The target was a macro domain-containing protein from the parasitic nematode Gongylonema pulchrum. Its binding site combined two helical surfaces with a short strand whose backbone was available for hydrogen bonding.

Target sequence: MPDESAEFYENEGAGHCGPHFVYGSVTETQRAPSDNCDNALIVHVVDDSGSFGRGGVFDALRVKSQQVVDVYELAGKMGDLHVGDAHLVKNIAEELPITPLRQGSSFRNTGDDDDDDDEPTTSRQHSKWKVSAVLLVAQHYRKRDEISQDVLAKCLRKLASYAIDSGARSIHMPRIGYDKRNISWYAIERLICRILVARGIHTYIYYFNRRASTSAASDITPGKL

Starting nanobody: QVQLQESGGGLVQAGGSLTLSCAVSGLIFNVYNMGWFRQAPGKEREFVAAIRNVNDRTYYTDSVKGRFTISRDNAKNTVFLQMNSLKPEDTAVYYCAARFQTTMSVNLGESAYQYWGQGTQVTVSS

Modelled complex:
């Protein structure tokens, strides 16, 4: 990987539950050392059309689990896709999460080895987690170029309630709405922090393309939705 | 075709126990809420118990709470009703039902159940 920024993209205000800014595909989950959850939720925004989307994260989800596609399209067939709802597809995978590269620090192999208290246990190294998908119906199909902040907040509150009630307090999402002109990423990030992170939910924001790099993987073109 | 097949009904003495099973085929089982209903002779069908897909939360009508337990086995596409401390008033045809719901909203209305089994007779003698 040429010229990848040596420092990982990390919000300076990140706390115990994040937000954790990580590099990679949302469908290849990563787990921060502080995240002790056994279950992870992969989140993506969908419309209410009943036709599962294409490109970006949609394609990656399709490869990861045909069940996600089948359940979404079944919900459409049953007339059950309504803007403001969140749909759960349970147990789409069981996998060993990727350990993120060290956040906010450089590798060192010198005599000052301050990696000494990273309290990694063998359980973290060998601990698989169950992965479920949550589809946020945050768009009407006739307005795919927009995301309403109020609608997204409604979806996120339903997601938060489930994460708290079930103990699945590890939520993994792409940069929702990065490519939408009607809402800034800053506004979306504030919603995420207020609704998820502040309530003790580990929240990961996945950056697919390195913003400082000109290279991009063809099959991982960022699908902001 | 969607099929819900109940089994495990029969005659039992008051105070006894039965386990009802409902085998489900033709569905993506783990995206359906499952429920048990019952109908006594000359009475309307009534809700007995339900288990939600989303959070596995269980719900019971008051008259069976503490005596009946609903559970599900997603690997076997089967829902169960364990009935303990049976009373003559529990005599009814018991129906398994399925409702598609993957939303995180709570809606327990029985009118939303799309698929029904044929029923199994439970008779509790005194």
């Amino acid at each position: 990987m040429p010229d990848e920024s040596a420092e990982f993209y990390e919000n300076e205000g990140a706390g115990h539950c994040g937000p954790h800014f990580v590099y990679g595909s949302v469908t290849e989950t990563q787990r921060a050392p502080s995240d002790n959850c056994d279950n992870a939720l992969i989140v993506h925004v969908v419309d209410d059309s009943g036709s599962f989307g294409r490109g970006g994260v949609f394609d990656a989800l399709r490869v990861k689990s045909q069940q996600v596609v089948d359940v979404y399209e079944l919900a459409g067939k049953m007339g059950d896709l309504h803007v403001g709802d969140a749909h759960l597809v349970k147990n789409i995978a069981e996998e060993l999460p990727i350990t993120p590269l060290r956040q906010g620090s450089s590798f060192r192999n010198t005599g000052d080895d301050d990696d000494d208290d990273d309290e990694p246990t063998t359980s973290r190294q060998h601990s698989k987690w169950k992965v479920s998908a949550v589809l946020l119906v945050a768009q009407h199909y006739r307005k795919r170029d927009e995301i309403s902040q109020d609608v997204l907040a409604k979806c996120l509150r339903k997601l938060a309630s489930y994460a708290i009630d079930s103990g699945a307090r590890s939520i993994h999402m792409p940069r929702i709405g990065y490519d939408k002109r009607n809402i800034s990423w800053y506004a979306i990030e504030r919603l995420i922090c207020r609704i998820l992170v502040a309530r003790g939910i580990h929240t990961y924001i996945y950056y697919f393309n390195r913003r400082a790099s000109t290279s991009a993987a063809s099959d991982i073109t960022p699908g902001k939705l | 075709q969607v099929q819900l097949q109940e089994s495990g009904g029969g005659l039992v003495q008051a105070g006894g126990s039965l386990t009802l099973s409902c085998a489900v085929s033709g569905l993506i089982f783990n995206v359906y809420n499952m429920g048990w209903f019952r109908q006594a002779p000359g009475k309307e069908r009534e809700f007995v118990a339900a288990i939600r897909n989303v959070n596995d939360r269980t719900y019971y009508t008051d008259s069976v709470k503490g005596r009946f337990t609903i559970s599900r086995d997603n690997a076997k596409n089967t829902v169960f009703l364990q009935m303990n401390s049976l009373k003559p008033e529990d005599t009814a045809v018991y129906y398994c039902a399925a409702r598609f719901q993957t939303t995180m909203s709570v809606n327990l209305g029985e009118s939303a159940y799309q698929y029904w089994g044929q029923g199994t007779q439970v008779t509790v003698s005194s």

All structures and effects on binding were computed, not measured. Residues are numbered sequentially along each chain, without an antibody numbering scheme.

At the start, the binder's CDR3 loop paired with the target strand, making backbone hydrogen bonds from Thr102 to target Leu88 and from Met104 to target Ala86. Binder Phe100 lay against target Leu74, Ala75, Met78 and Asp80. CDR1 covered target Val71, while CDR2 reached target Leu88, Lys90 and Tyr162. Each design was made from the best one so far, called the template.

The first design, Arg57Lys/Met104Leu/Ser105Arg, outperformed the starting nanobody in silico and became the template. Binder Ser105 had only grazed target Asp85, whereas the longer, positive arginine formed a salt bridge with it. Leu104 kept the bond to target Ala86 and the packing against Lys158 and Tyr162, but lacked methionine's reach to Leu88 and Val134. Binder Lys57 made no lasting contact. The salt bridge was a plausible contributor, although no mutation was tested alone.

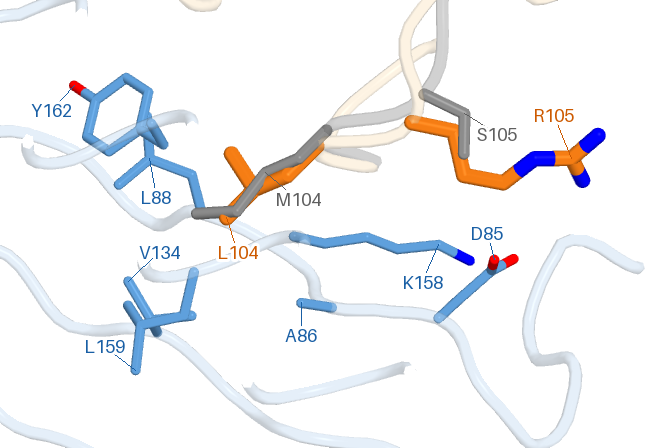
Met104Leu and Ser105Arg are shown with old side chains in gray, new ones in orange, and target residues including Asp85, Ala86 and Tyr162 in blue. Each close-up shows one of several predicted models, with close polar atoms joined by dashes; the description keeps to bonds found in a majority of the models.

Predicted binding was far weaker with Thr102Ser/Thr103Ser/Arg105Ser, and the nanobody could not be placed reliably. In the template, Thr102 touched target Val71 and hydrogen-bonded to His87, against which binder Thr103 also rested. Serine keeps the hydroxyl but lacks the methyl group that helps threonine pack and favor an extended backbone. That may have mattered, though the salt bridge was removed too.

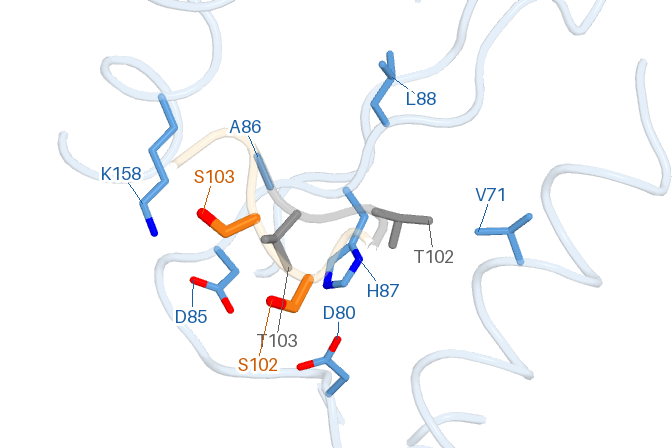
Thr102Ser and Thr103Ser are shown beside target Val71, Asp85, His87 and Leu88.

Phe100Tyr/Thr102Trp/Gln114Val underperformed severely in silico, giving no dependable complex. Tryptophan was probably too large for the place Thr102 occupied against the target strand. The other mutations altered two binder residues that had leaned on target Met78, so the cause remained uncertain.

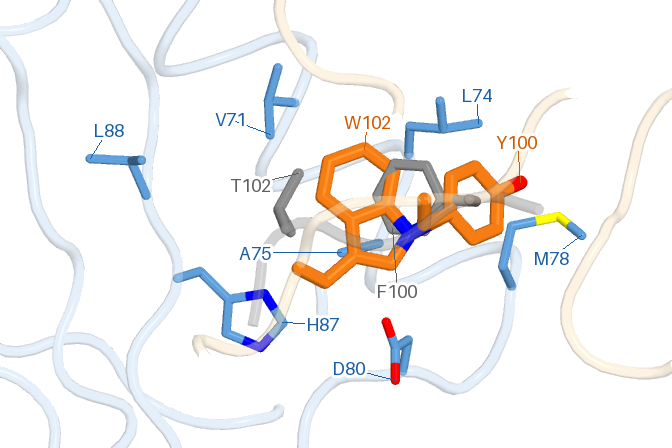
Thr102Trp and Phe100Tyr appear with target Val71, Leu74, Met78 and His87.

Thr102Glu/Thr103Met/Leu104Val was predicted to be very harmful, and its binding position was unresolved. It replaced the whole stretch that had followed target Ala86, His87 and Leu88. A charged glutamate may have been costly beside nonpolar target Val71, and valine offered less reach toward Tyr162.

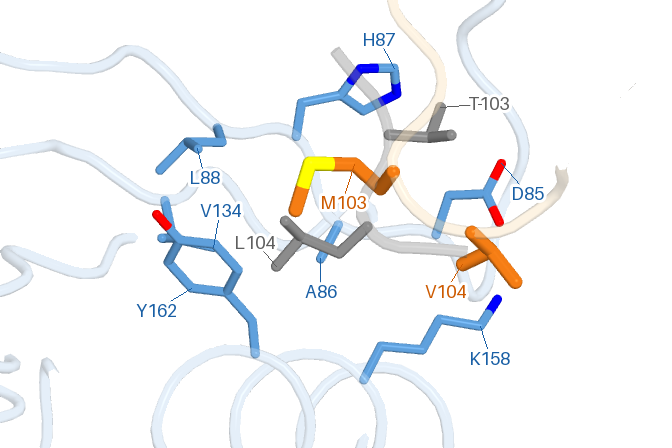
Thr103Met and Leu104Val are laid onto the template's pose, near target Ala86, His87 and Tyr162.

With Phe100Asp/Thr102Ala/Arg105His, predicted binding was again much weaker, and no trustworthy arrangement emerged. Aspartate put a charge where a ring had covered the greasy patch of target Leu74, Ala75 and Met78. Alanine lacked the hydroxyl that had engaged target His87, and mostly neutral histidine was an unlikely salt-bridge partner for Asp85. Any of these could have contributed.

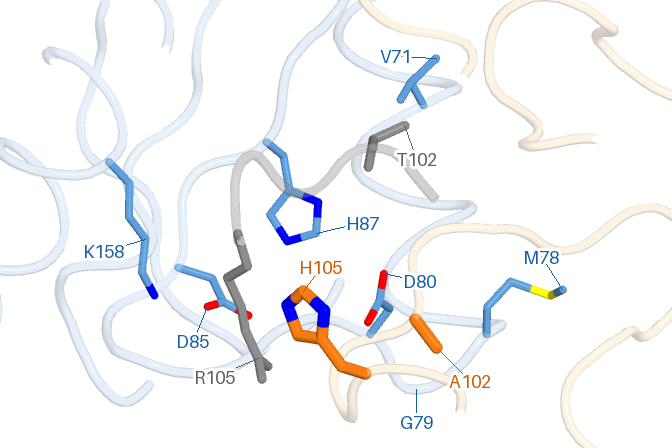
Arg105His and Thr102Ala are superimposed on the template's pose, with target Val71, Asp85 and His87.

Val31Phe/Tyr32Glu/Thr102Ser underperformed the template in silico, and the nanobody shifted on the target. Phe31 lost valine's contact with target Val71, and Glu32 only brushed Tyr162. Ser102 left target His87 and Leu88 for Tyr162, while the backbone bond from Leu104 to target Ala86 disappeared. New contacts from binder Val2 and Ile28 apparently did not make up for the lost strand pairing.

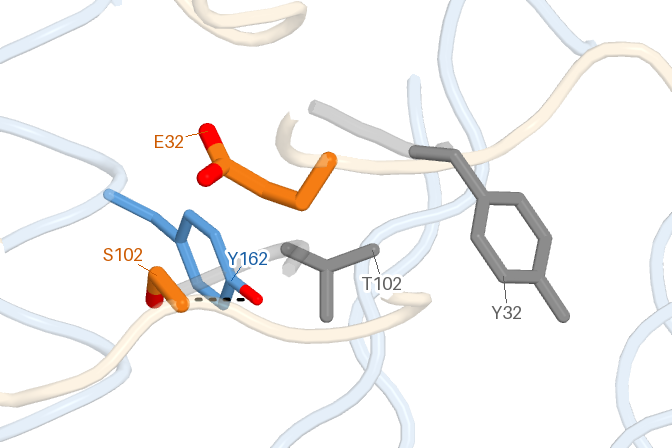
Thr102Ser and Tyr32Glu are shown near target Tyr162, with the old binder laid onto the new pose.

Val54Tyr/Thr102His/Gln114Tyr was predicted to be strongly harmful. The original residues had met target Leu88, His87 and Met78, and each gave way to a larger ring. Crowding was a reasonable guess, but the modelled complex was too uncertain to confirm it.

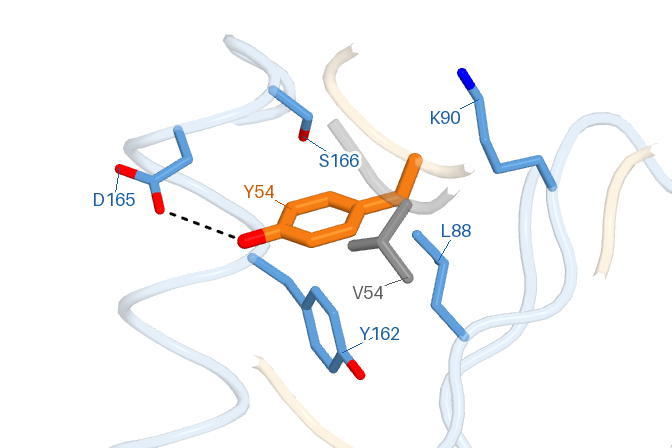
Val54Tyr is drawn among target Leu88, Lys90, Tyr162 and Asp165.

Val31Ile/Tyr32Phe/Leu104Ala gave weaker predicted binding. Ile31 still covered target Val71, and Phe32 lost only a glancing contact. Ala104 gained a hydrogen bond from its backbone to target Tyr162, but gave up the Ala86 bond and leucine's packing against Ala86, Lys158 and Tyr162. Binder Val54 also left target Leu88. A lone methyl group at position 104 seemed too small for this surface.

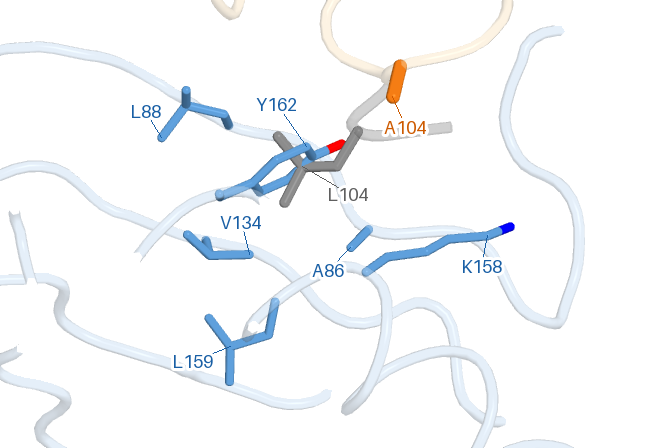
Leu104Ala is shown with target Ala86, Leu88, Lys158 and Tyr162.

Arg52Lys/Gln101Gly/Arg105Ser outperformed the template by a wide margin in silico, and all three mutations were carried forward. Position 52 had no stable contact before or after, Gly101 just grazed target Asp80, and restoring Ser105 removed the salt bridge to target Asp85, which was evidently dispensable. Nearby, the backbones of binder Thr102 and Leu104 gained hydrogen bonds to target Tyr162, while the Ala86 bond was lost. Glycine permits backbone angles that other residues resist, so it may have let CDR3 settle differently, although its effect was not isolated.

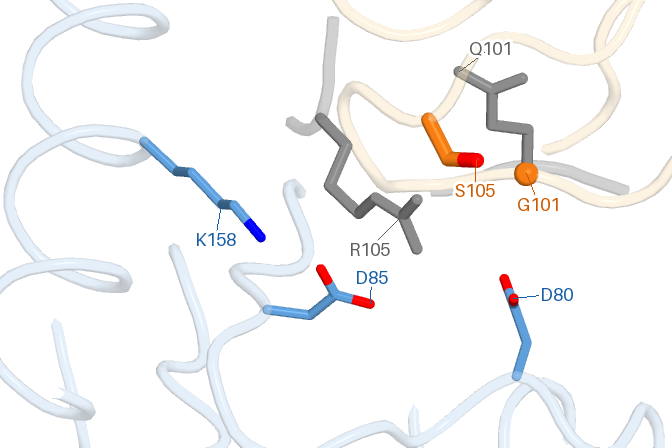
Arg105Ser and Gln101Gly appear beside target Asp80, Asp85 and Lys158.

Against this new template, Ile28Leu/Phe100Ser/Thr103Asn had far weaker predicted binding. Position 28 stayed peripheral. Of the phenylalanine's partners, Ser100 retained only target Met78, whereas Asn103 added hydrogen bonds to target Asp80 and Asp85. CDR3 also traded its Tyr162 bonds for the earlier Ala86 pairing. Exposed hydrogen bonds compete with water, which may be why they did not offset the lost aromatic packing.

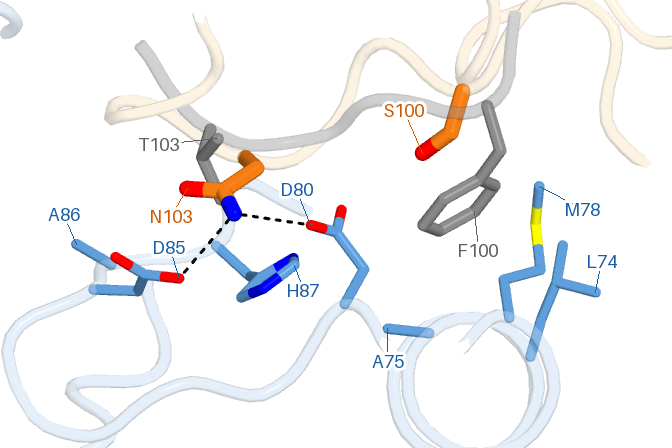
Thr103Asn and Phe100Ser are shown with target Leu74, Met78, Asp80 and Asp85.

Tyr32Lys/Asn53Asp/Phe100Tyr also underperformed badly in silico. Salt bridges formed from binder Asp53 to target Lys90 and from binder Arg99 to target Asp80, while Lys32 found no steady partner. Tyr100 kept target Leu74 and Met78 but lost Ala75 and Asp80, and Thr102 lost its bond to target Tyr162. Even an added hydroxyl may have disturbed how the ring sat on the helix.

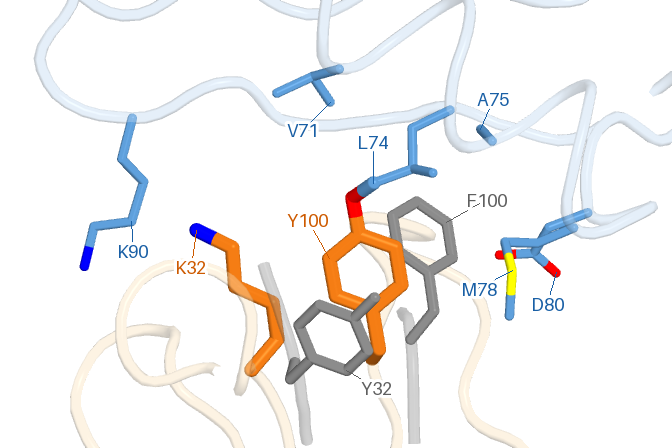
Phe100Tyr and Tyr32Lys are drawn near target Leu74, Ala75, Met78 and Asp80.

Asn30Thr/Leu104Tyr/Tyr115Gly was predicted to be harmful. Tyr104 hydrogen-bonded to target Asp165 and to the backbone of Ser161 and Tyr162, but gave up leucine's contact with Lys158. Thr30 remained marginal, and Gly115 lost a light touch on target Met78. With gains as well as losses, the contacts did not clearly explain the result.

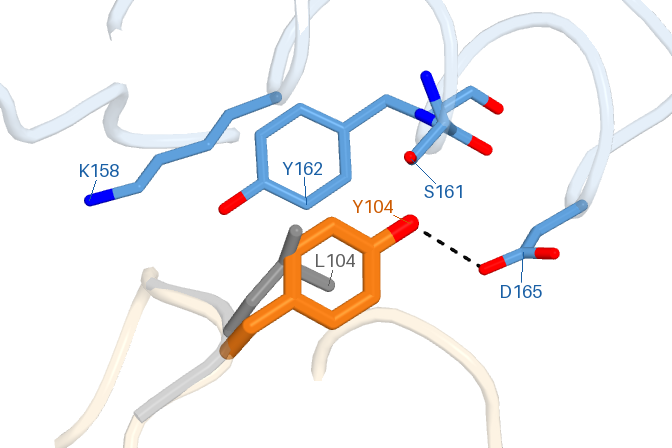
Leu104Tyr is shown against target Lys158, Ser161, Tyr162 and Asp165.

Predicted binding fell sharply with Val54Leu/Gly101Gln/Ser105Asn. Leu54 kept target Leu88 and bonded through its backbone to Lys90, but lost Tyr162. Neither Gln101 nor Asn105 held on to the target, yet CDR3 lost its hydrogen bonds to Tyr162 and returned to Ala86. This fitted a role for glycine in shaping the loop, although the same switch had also occurred with Gly101 present.

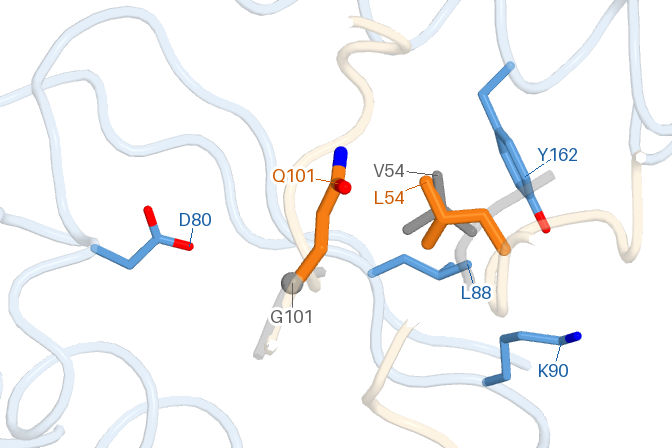
Val54Leu and Gly101Gln appear with target Asp80, Leu88, Lys90 and Tyr162.

Thr102Tyr/Leu104Trp/Tyr115Phe greatly underperformed in silico and could not be positioned with confidence. The template's Thr102 engaged target His87, Leu88 and Tyr162 at once, with Leu104 close by. Two bulky rings probably could not fit where the chains approached so closely.

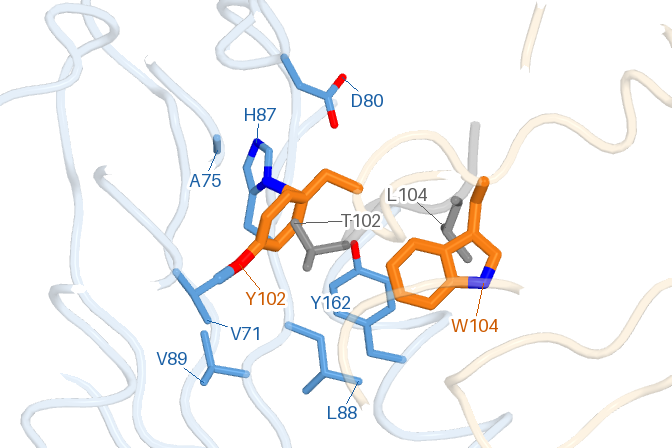
Thr102Tyr and Leu104Trp are shown among target Val71, His87, Leu88 and Tyr162.

For Val31Leu/Gly101Tyr/Leu104Glu, predicted binding was far weaker, with no credible bound arrangement. The mutations enlarged the residue on target Val71, removed glycine's flexibility and put a charge where leucine had lain against target Lys158 and Tyr162. Any attraction between glutamate and that lysine was apparently insufficient.

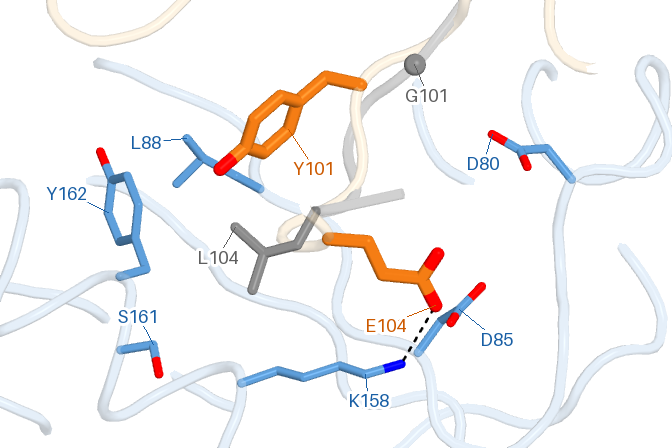
Leu104Glu and Gly101Tyr are drawn beside target Asp80, Lys158 and Tyr162.

Val31Phe/Val54Met/Tyr115Asn was predicted to be very harmful. Phe31 still met target Val71, but Met54 exchanged target Tyr162 for Lys90, and Asn115 made no stable contact. Despite some new contacts elsewhere, binder Asn53, Thr102 and Thr103 lost their respective links to target Lys90, Tyr162 and His87. Like leucine, methionine at position 54 may have been too long to preserve the fit around Tyr162.

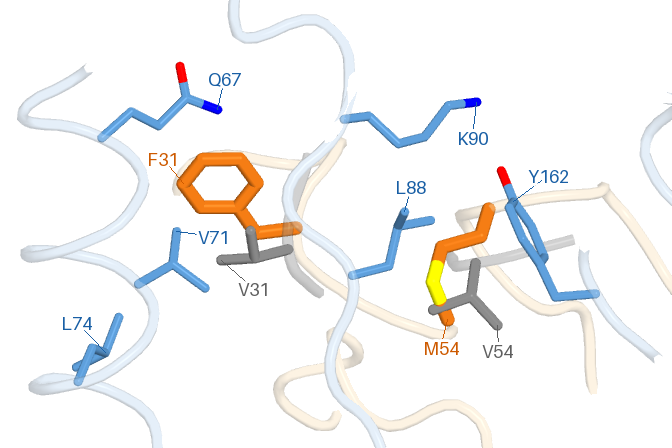
Val54Met and Val31Phe are shown with target Val71, Leu88, Lys90 and Tyr162.

The best design overall carried Arg52Lys/Arg57Lys/Gln101Gly/Met104Leu, with position 105 back at its original serine. It far outperformed the starting nanobody in silico, and its interface was predicted with confidence.

Final sequence: QVQLQESGGGLVQAGGSLTLSCAVSGLIFNVYNMGWFRQAPGKEREFVAAIKNVNDKTYYTDSVKGRFTISRDNAKNTVFLQMNSLKPEDTAVYYCAARFGTTLSVNLGESAYQYWGQGTQVTVSS

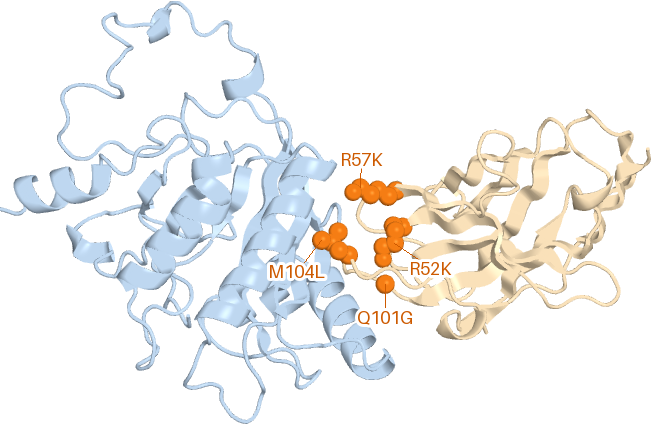
The final complex is shown with the target in pale blue, the binder in pale orange and the side chains that differ from the start as orange spheres.

The predictions favored a CDR3 that fitted closely between the target's strand and helices. That meant phenylalanine at binder position 100 over target Leu74, Ala75 and Met78, flexible glycine at 101, compact threonines at 102 and 103 beside target His87, and a medium-sized hydrophobic residue, leucine, at 104 against target Lys158 and Tyr162. Small valines at binder positions 31 and 54 covered target Val71 and Leu88, while binder Asn53 and Asn55 met target Lys90 and Asp165.

Because mutations always came in groups, these preferences remained inferences. Still, every design that replaced Thr102 or Phe100, or enlarged Val31 or Val54, underperformed in silico, as did those with a small, charged or aromatic residue at 104. The predictions favored keeping this snug packing, together with the hydrogen bonds from the CDR3 backbone to target Leu88 and Tyr162, over adding bulk or salt bridges.